Q: The target is a cyclic-phosphate processing Receiver domain-containing protein from Mycobacteriales, or possibly one domain of it: MNLWVDNLRKPPDGWTWAKTSSGAIDALCFGMVERVSLDYNLGGDDTTRSVIRWMRENSVWPREIHVHCINPVRVELLTRFIDRYRK

The starting binder is a nanobody of 125 residues: QLQLQESGPGLVKPSETLSLTCTVSGGSVSSRNYAWGWIRQPPGKGLEWIGHINYNGSTFYNPSLENRVTISVDTSKNQFSLKLSSVTAADTAVYYCARARIGRNGNPPPGAVYRGQGTLVTVSS

A model of the two together, with the target as the first chain:
């Protein structure tokens, strides 16, 4: 399964769409997501940082973790956060 | 002690609907900390996720099966169920009901997905 985490932009065809961190965790929890693509901001105080923390705490890691934020500063921050939590 | 017990027919005819129920004991299907789902293993193949349902009724299905799968919960019986329509021989597999953790905690146990013993369902004339 391929998972798109974004509250505004539509996924590529055939991807499962999660608009919140809670919805992303619901999709990830059985460990069957092969690819996930993350925006940073999900509206209000909700961000994909909590998804990455959940992945570490529960030892659930998709084979591929991508970042698709428009803001390149946010791409760098989230990518560094992912790299830190994977170790 | 959480226990998950699959029940349903072991033999289903092609084109019919495969229907399984999972009875949960030692836990609640209504728990905000868990999702409930179905996994299968065809003979000689790896595990395949079918889908799951969370406490609020949201469902997630394997895209390859999406048009044929329904997962539902009966909170009064503490059960959840699978219906897979229009089955073929390719749907022959051991079917497992399972629980996955949604809630955050500091020390998740090994194997975050807890599954039942499984039940073989054969699709044959």
């Amino acid at each position: 399964m391929n998972l798109w985490v974004d509250n505004l932009r539509k996924p590529p065809d055939g991807w499962t769409w999660a608009k919140t961190s809670s919805g992303a965790i619901d999709a990830l929890c059985f460990g069957m997501v092969e690819r996930v693509s993350l925006d940073y901001n999900l509206g209000g105080d909700d961000t994909t940082r909590s998804v990455i923390r959940w992945m570490r705490e529960n030892s659930v890691w998709p084979r591929e973790i991508h970042v698709h934020c428009i803001n390149p500063v946010r791409v760098e921050l989230l990518t560094r956060f992912i790299d830190r939590y994977r170790k | 002690q959480l226990q998950l017990q699959e029940s349903g027919p072991g033999l289903v005819k092609p084109s019919e609907t495969l229907s399984l129920t999972c009875t949960v004991s030692g836990g609640s299907v209504s728990s905000r900390n868990y999702a409930w789902g179905w996994i299968r293993q065809p003979p000689g193949k790896g595990l395949e996720w079918i889908g799951h349902i969370n406490y609020n009724g949201s469902t997630f299905y394997n895209p390859s099966l999406e048009n044929r799968v329904t997962i539902s919960v009966d909170t009064s019986k503490n059960q959840f169920s699978l219906k897979l329509s229009s089955v073929t021989a390719a749907d022959t597999a051991v079917y497992y009901c399972a629980r996955a953790r949604i809630g955050r905690n500091g020390n998740p146990p090994p194997g975050a997905v807890y599954r039942g013993q499984g039940t073989l369902v054969t699709v044959s004339s």

How does it sit on the target?

A: Every structure and outcome here is a prediction, and none is an experimental measurement. Residues are numbered sequentially along each chain, without an antibody scheme.

The binder gathers around the target's Phe30, a loop residue touched by framework Trp49, CDR2 His52, and CDR3 Ala98, Ala100 and Val113. CDR2 also meets Asp26 and Ala27 on the adjoining target helix, while CDR3 reaches the target's Ile25, Cys29, Trp54, Glu57 and Asn58.

Q: Is predicted binding lower or higher with proline in place of the binder's Ile102?

A: Lower, so the starting design remains the running best. This CDR3 isoleucine rests against the target's Ile25 and Cys29, and its backbone hydrogen-bonds to the target's Trp54. The variant has no reliable pose. Proline restricts the backbone and has less nonpolar reach, either of which could disturb that arrangement.

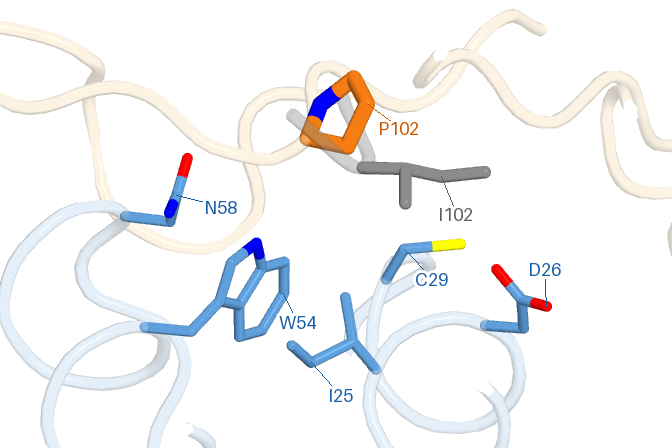
Proline (orange) in place of Ile102 (gray), overlaid on the earlier pose, with target Ile25, Cys29 and Trp54 in blue. Here and below, any dashes link polar atoms that lie close in one sampled model; the text follows the consensus of the predictions, so the two can differ.

Q: Would histidine in place of Asn54 strengthen the binder's modelled grip?

A: No, it is predicted to weaken it. Asn54 in CDR2 lies against the target's Asp26 and hydrogen-bonds to it. The variant cannot be placed with confidence. Histidine can also donate a hydrogen bond, but its larger ring may not present the donor where the aspartate needs it.

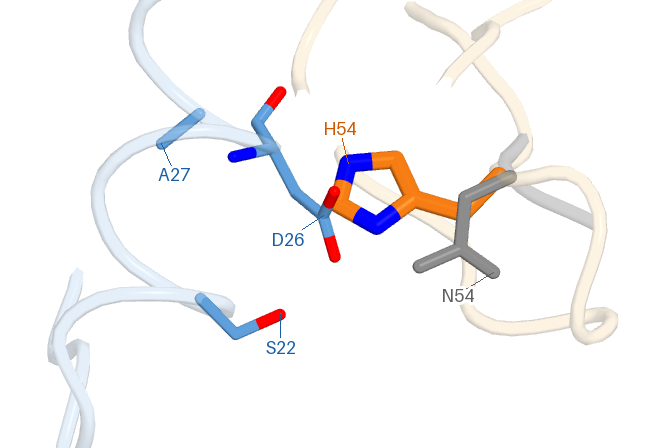
Histidine in place of Asn54, overlaid on the earlier pose beside target Ser22, Asp26 and Ala27.

Q: With leucine in place of Ala100, would binding be expected to suffer?

A: Yes, predicted binding suffers. The methyl group of this CDR3 alanine sits against the target's Cys29 and Phe30. No dependable pose emerges with leucine, whose extra bulk may simply have nowhere to go.

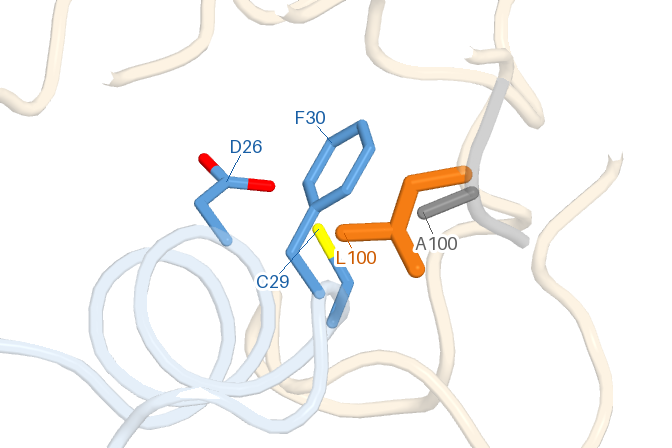
Leucine in place of Ala100, overlaid on the earlier pose beside target Cys29 and Phe30.

Q: Does leucine in place of Phe60 reduce the binder's predicted hold?

A: No, the computed hold becomes much firmer, and this variant is the new running best. Phe60 in CDR2 touches the target's Asp26 and Ala27, whereas leucine keeps only Ala27. A smaller aliphatic group plausibly suits that alanine without pressing a ring against the charged aspartate. The gain comes even though the binder's His52 leaves Ala27 and its Ile102 loses the backbone bond to target Trp54.

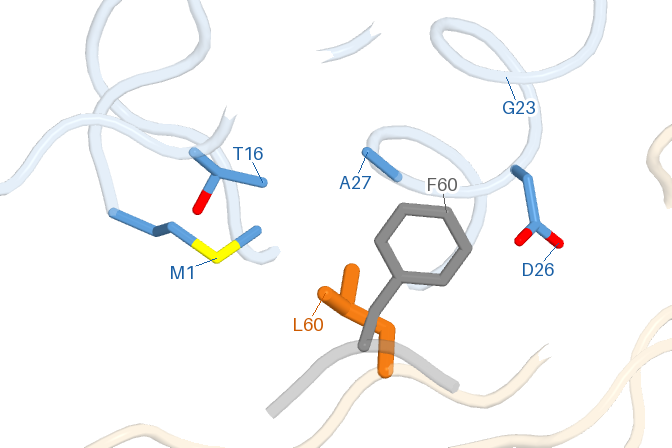
Leucine in place of Phe60, with target Thr16, Asp26 and Ala27.

Q: With Leu60 carried forward, how would the binder fare with arginine in place of Ile102?

A: Likely far worse than the running best. Isoleucine offers a branched hydrocarbon surface to the target's Ile25 and Cys29. The variant's placement is uncertain, but putting a long, charged side chain on that nonpolar patch is probably costly.

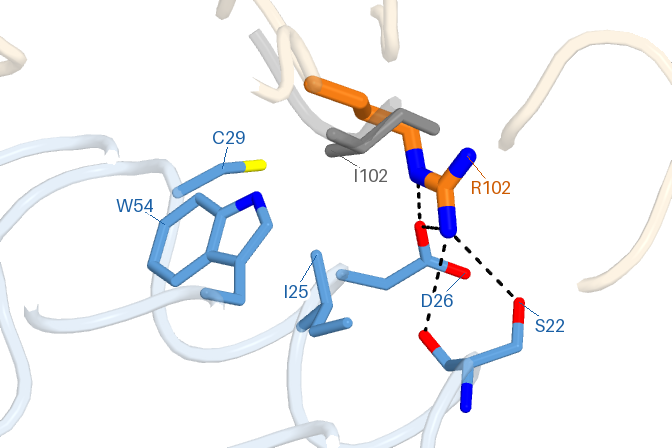
Arginine in place of Ile102, with target Ile25, Asp26, Cys29 and Trp54.

Q: Does glycine in place of Ala100 do anything to predicted binding?

A: Not really. It is computed to be about neutral, and alanine stays. Without the methyl, the position only grazes the target's Cys29 and Phe30. The binder gains contacts from Ala35, Ile39 and Trp49 to target Phe30, Met32 and Thr16 respectively. Meanwhile its Trp49 leaves Phe30, and its His52 loses both target Cys29 and the bond to the Asp26 backbone. These shifts may roughly cancel.

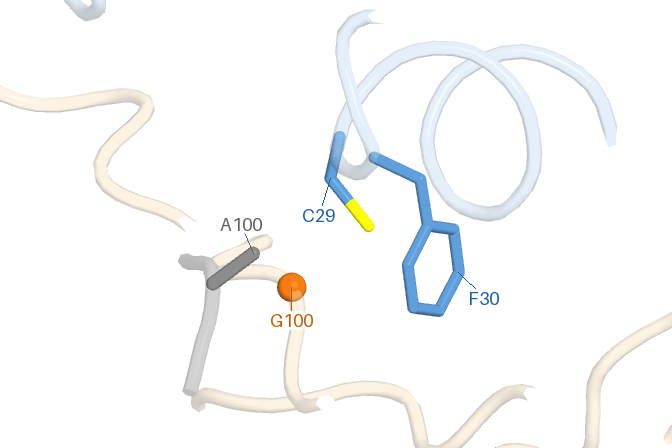
Glycine in place of Ala100, with target Cys29 and Phe30.

Q: Is modelled binding lower or higher with tryptophan in place of Val113?

A: Much lower in the prediction. Both side chains touch the target's Phe30 from CDR3, so the contacts alone do not explain the drop. The large indole may fit poorly among the other binder residues around that ring.

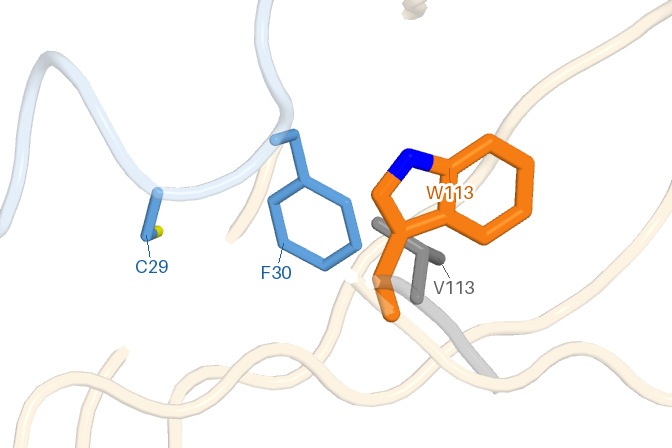
Tryptophan in place of Val113, with target Cys29 and Phe30.

Q: Would isoleucine in place of Arg99 strengthen the expected grip?

A: No, the predicted grip weakens sharply. Either residue at this CDR3 position only brushes the target's Phe30. Elsewhere, the binder's Arg104 loses a hydrogen bond to target Ser21 and a contact with Ile25, both present in the running best, and its Pro108 leaves target Glu57. The backbone bond from binder Ile102 to target Trp54 returns. The effect may be indirect, through the shape of the loop.

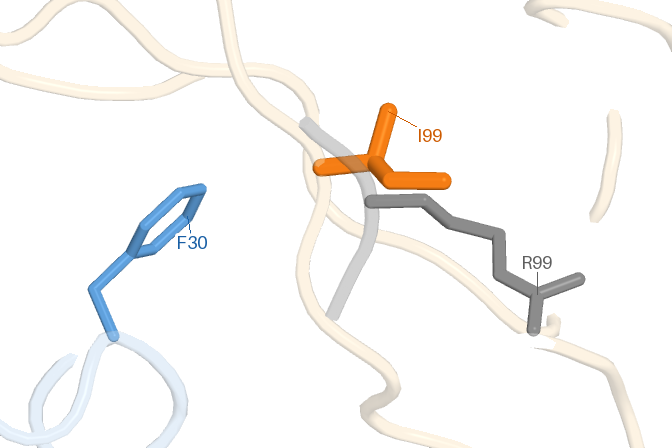
Isoleucine in place of Arg99, with target Phe30.

Q: If the binder had lysine in place of Gly103, would computed binding suffer?

A: Yes, it is predicted to suffer badly. This CDR3 glycine skims the target's Trp54 and Asn58, while lysine finds no lasting partner. The binder's His52 loses target Cys29, and its Arg104 loses target Ser21 and Ile25. Glycine allows backbone angles that other residues resist, and the loop may rely on that.

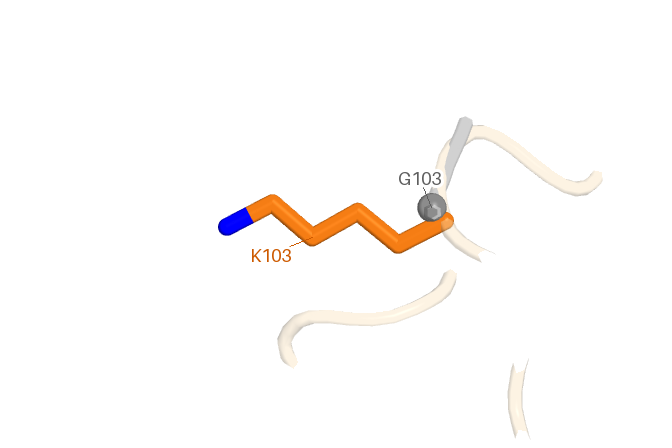
Lysine in place of Gly103, with no target residue near enough to draw.

Q: Does tyrosine in place of Leu60 loosen the modelled hold?

A: Yes, the predicted hold is greatly reduced. Leucine touches the target's Ala27, but tyrosine lies against Asp26, and the binder's Arg104 loses target Ser21 and Ile25. Together with the earlier phenylalanine, this suggests that an aromatic ring beside the aspartate suits the site less well than leucine.

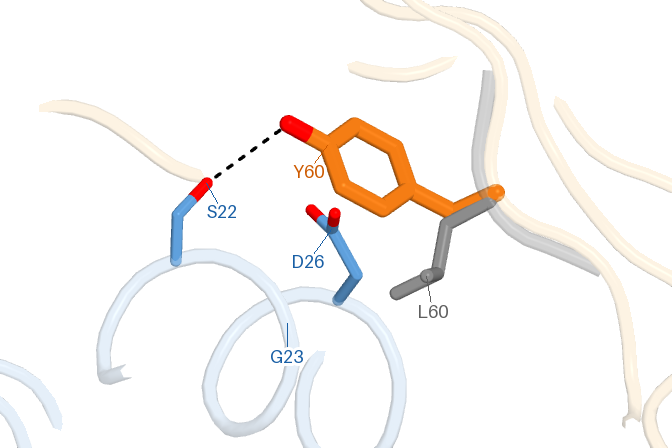
Tyrosine in place of Leu60, with the earlier binder overlaid on the new pose near target Ser22, Gly23 and Asp26.

Q: Were the binder to carry tyrosine in place of Ala98, how would it fare?

A: Likely far worse than the running best. Ala98 in CDR3 sits directly against the target's Phe30, and the variant yields no trustworthy pose. Aromatic rings can pair well, but here tyrosine probably takes the space that the target's ring needs.

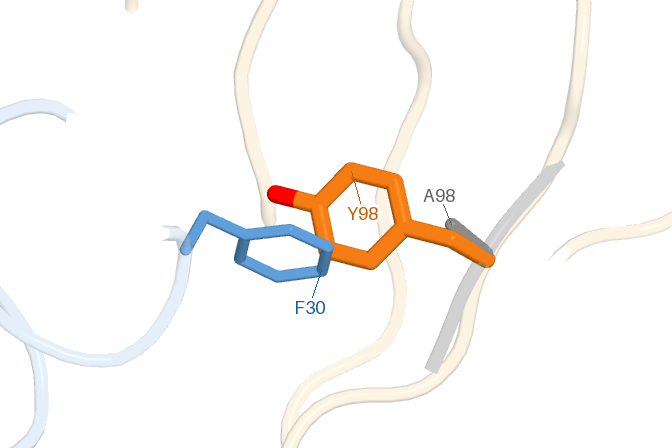
Tyrosine in place of Ala98, overlaid on the earlier pose beside target Phe30.

Q: Does arginine in place of Gly103 change expected binding at all?

A: Yes, it weakens predicted binding greatly. Glycine's light touch on the target's Trp54 and Asn58 gives way to no stable contact. The binder's Arg104 loses target Ser21 and Ile25, and its Pro108 loses target Glu57. As with lysine, lost backbone freedom could be responsible, though so could added bulk or positive charge next to Arg104.

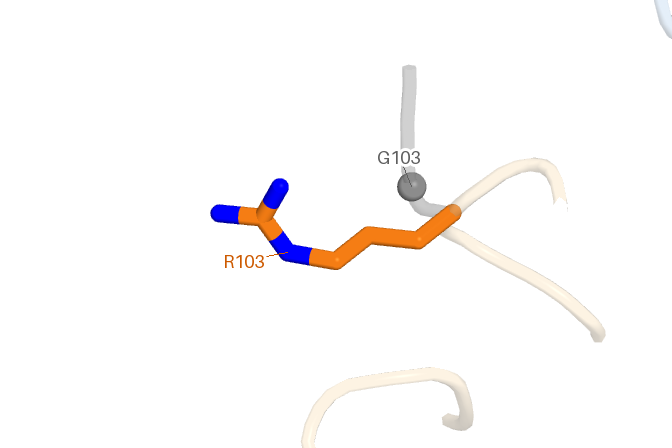
Arginine in place of Gly103, with no target residue within drawing range.

Q: Is computed binding lower or higher with threonine in place of His52?

A: Higher in the prediction, so Thr52 joins Leu60 in the running best. Like histidine, threonine hydrogen-bonds to the backbone of the target's Asp26 and touches Phe30, but it leans on Asp26 instead of Cys29. The binder's Ile39 gains target Met32, and its Trp49 and Leu60 gain target Thr16, although Trp49 leaves Phe30. The smaller polar residue may let this face settle more snugly. The binder's Arg104 loses target Ser21 and Ile25 here too, so that loss alone is unlikely to explain the earlier setbacks.

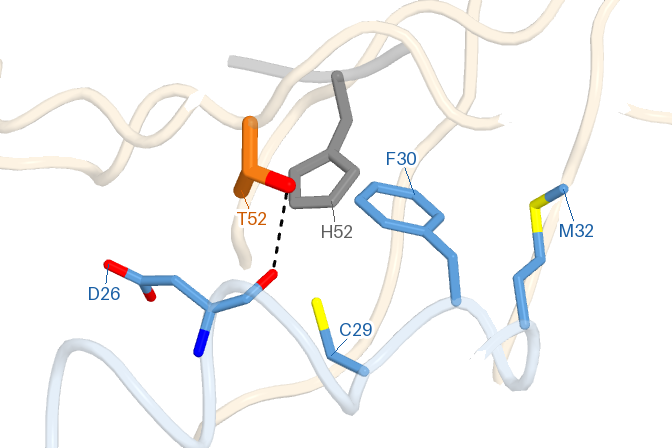
Threonine in place of His52, with target Asp26, Cys29, Phe30 and Met32.

Q: Would methionine in place of Ile102 tighten the predicted grip?

A: No, the modelled grip is far weaker. In the running best, isoleucine touches the target's Ile25 and Cys29 and again has its backbone bond to Trp54. Methionine keeps only Ile25, although the binder's Trp49 and Leu60 pick up target Ala27 and Asp26 respectively. Being nonpolar seems insufficient here, and isoleucine's branched shape probably matters.

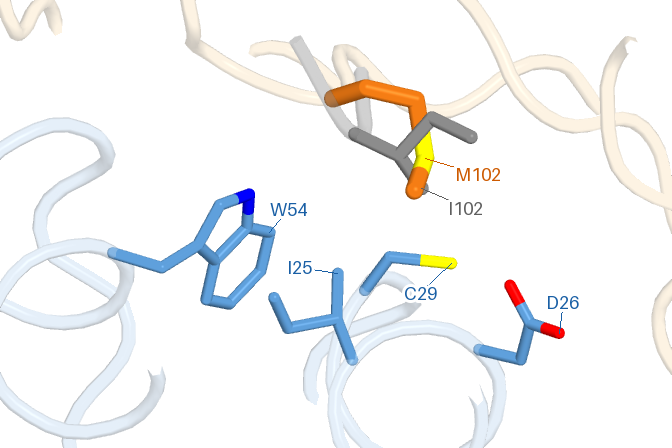
Methionine in place of Ile102, with target Ile25, Cys29 and Trp54.

Q: With asparagine in place of Leu60, would modelled binding suffer?

A: Yes, it is expected to suffer heavily. Leucine rests on the target's Thr16 and Ala27. Asparagine instead hydrogen-bonds to Ser22 and Asp26 and touches Gly23. The binder's Asn54 loses its hold on Asp26 and its Pro63 leaves Thr16, while its Leu47 and Trp49 gain contacts. The new amide may compete with Asn54 for the aspartate, so extra hydrogen bonds need not be a net gain.

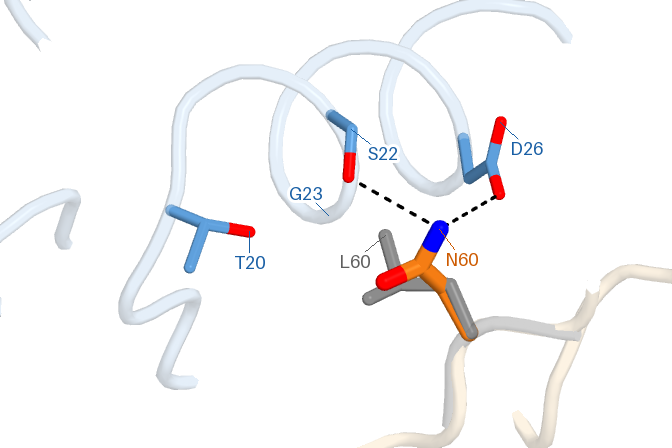
Asparagine in place of Leu60, with the earlier binder overlaid on the new pose near target Ser22, Gly23 and Asp26.

Q: Does tyrosine in place of Gly37 reduce the binder's expected hold?

A: Yes, the predicted hold falls steeply. Gly37 in CDR1 lies just within reach of the target's Phe30. The variant cannot be positioned reliably, but having no side chain here may be what leaves room for that ring.

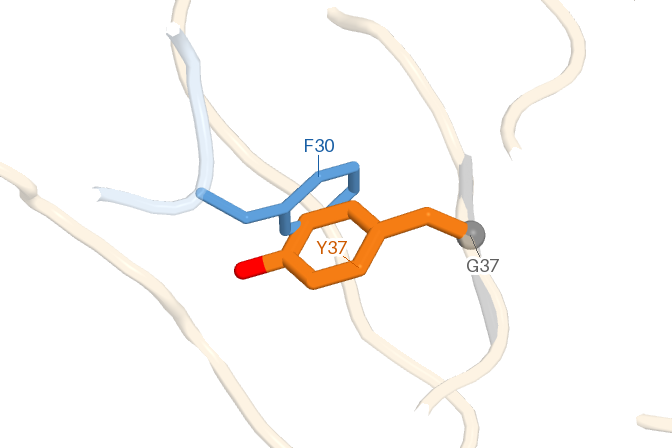
Tyrosine in place of Gly37, overlaid on the earlier pose beside target Phe30.

Q: Which design is best overall?

A: The one with leucine in place of Phe60 and threonine in place of His52. It is predicted to bind far better than the start, and its interface is modelled with confidence.

Its sequence is: QLQLQESGPGLVKPSETLSLTCTVSGGSVSSRNYAWGWIRQPPGKGLEWIGTINYNGSTLYNPSLENRVTISVDTSKNQFSLKLSSVTAADTAVYYCARARIGRNGNPPPGAVYRGQGTLVTVSS

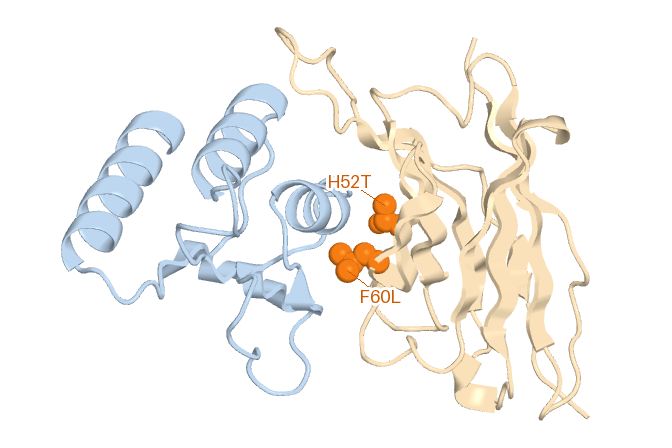
The whole final complex, with the target pale blue, the binder pale orange, and binder Thr52 and Leu60 as orange spheres.

Q: What does this target want from a binder?

A: The predictions favor room around the target's Phe30, lined by the binder's compact Gly37, Ala98, Ala100 and Val113. Enlarging any of these fares worse, while glycine at 100 is tolerated. Nearby, framework Ile39 and Trp49 cover the target's Met32, though no variant tests them.

In CDR2, they favor small polar residues facing the target's Asp26, with threonine at 52 and asparagine at 54, and an aliphatic leucine at 60 against the target's Thr16 and Ala27. In CDR3, they favor isoleucine at 102 on the target's Ile25 and Cys29, and keeping Arg99 and Gly103 despite their slight contact. They disfavor aromatic rings or asparagine at 60, histidine at 52 or 54, proline, arginine or methionine at 102, and long basic side chains at 103.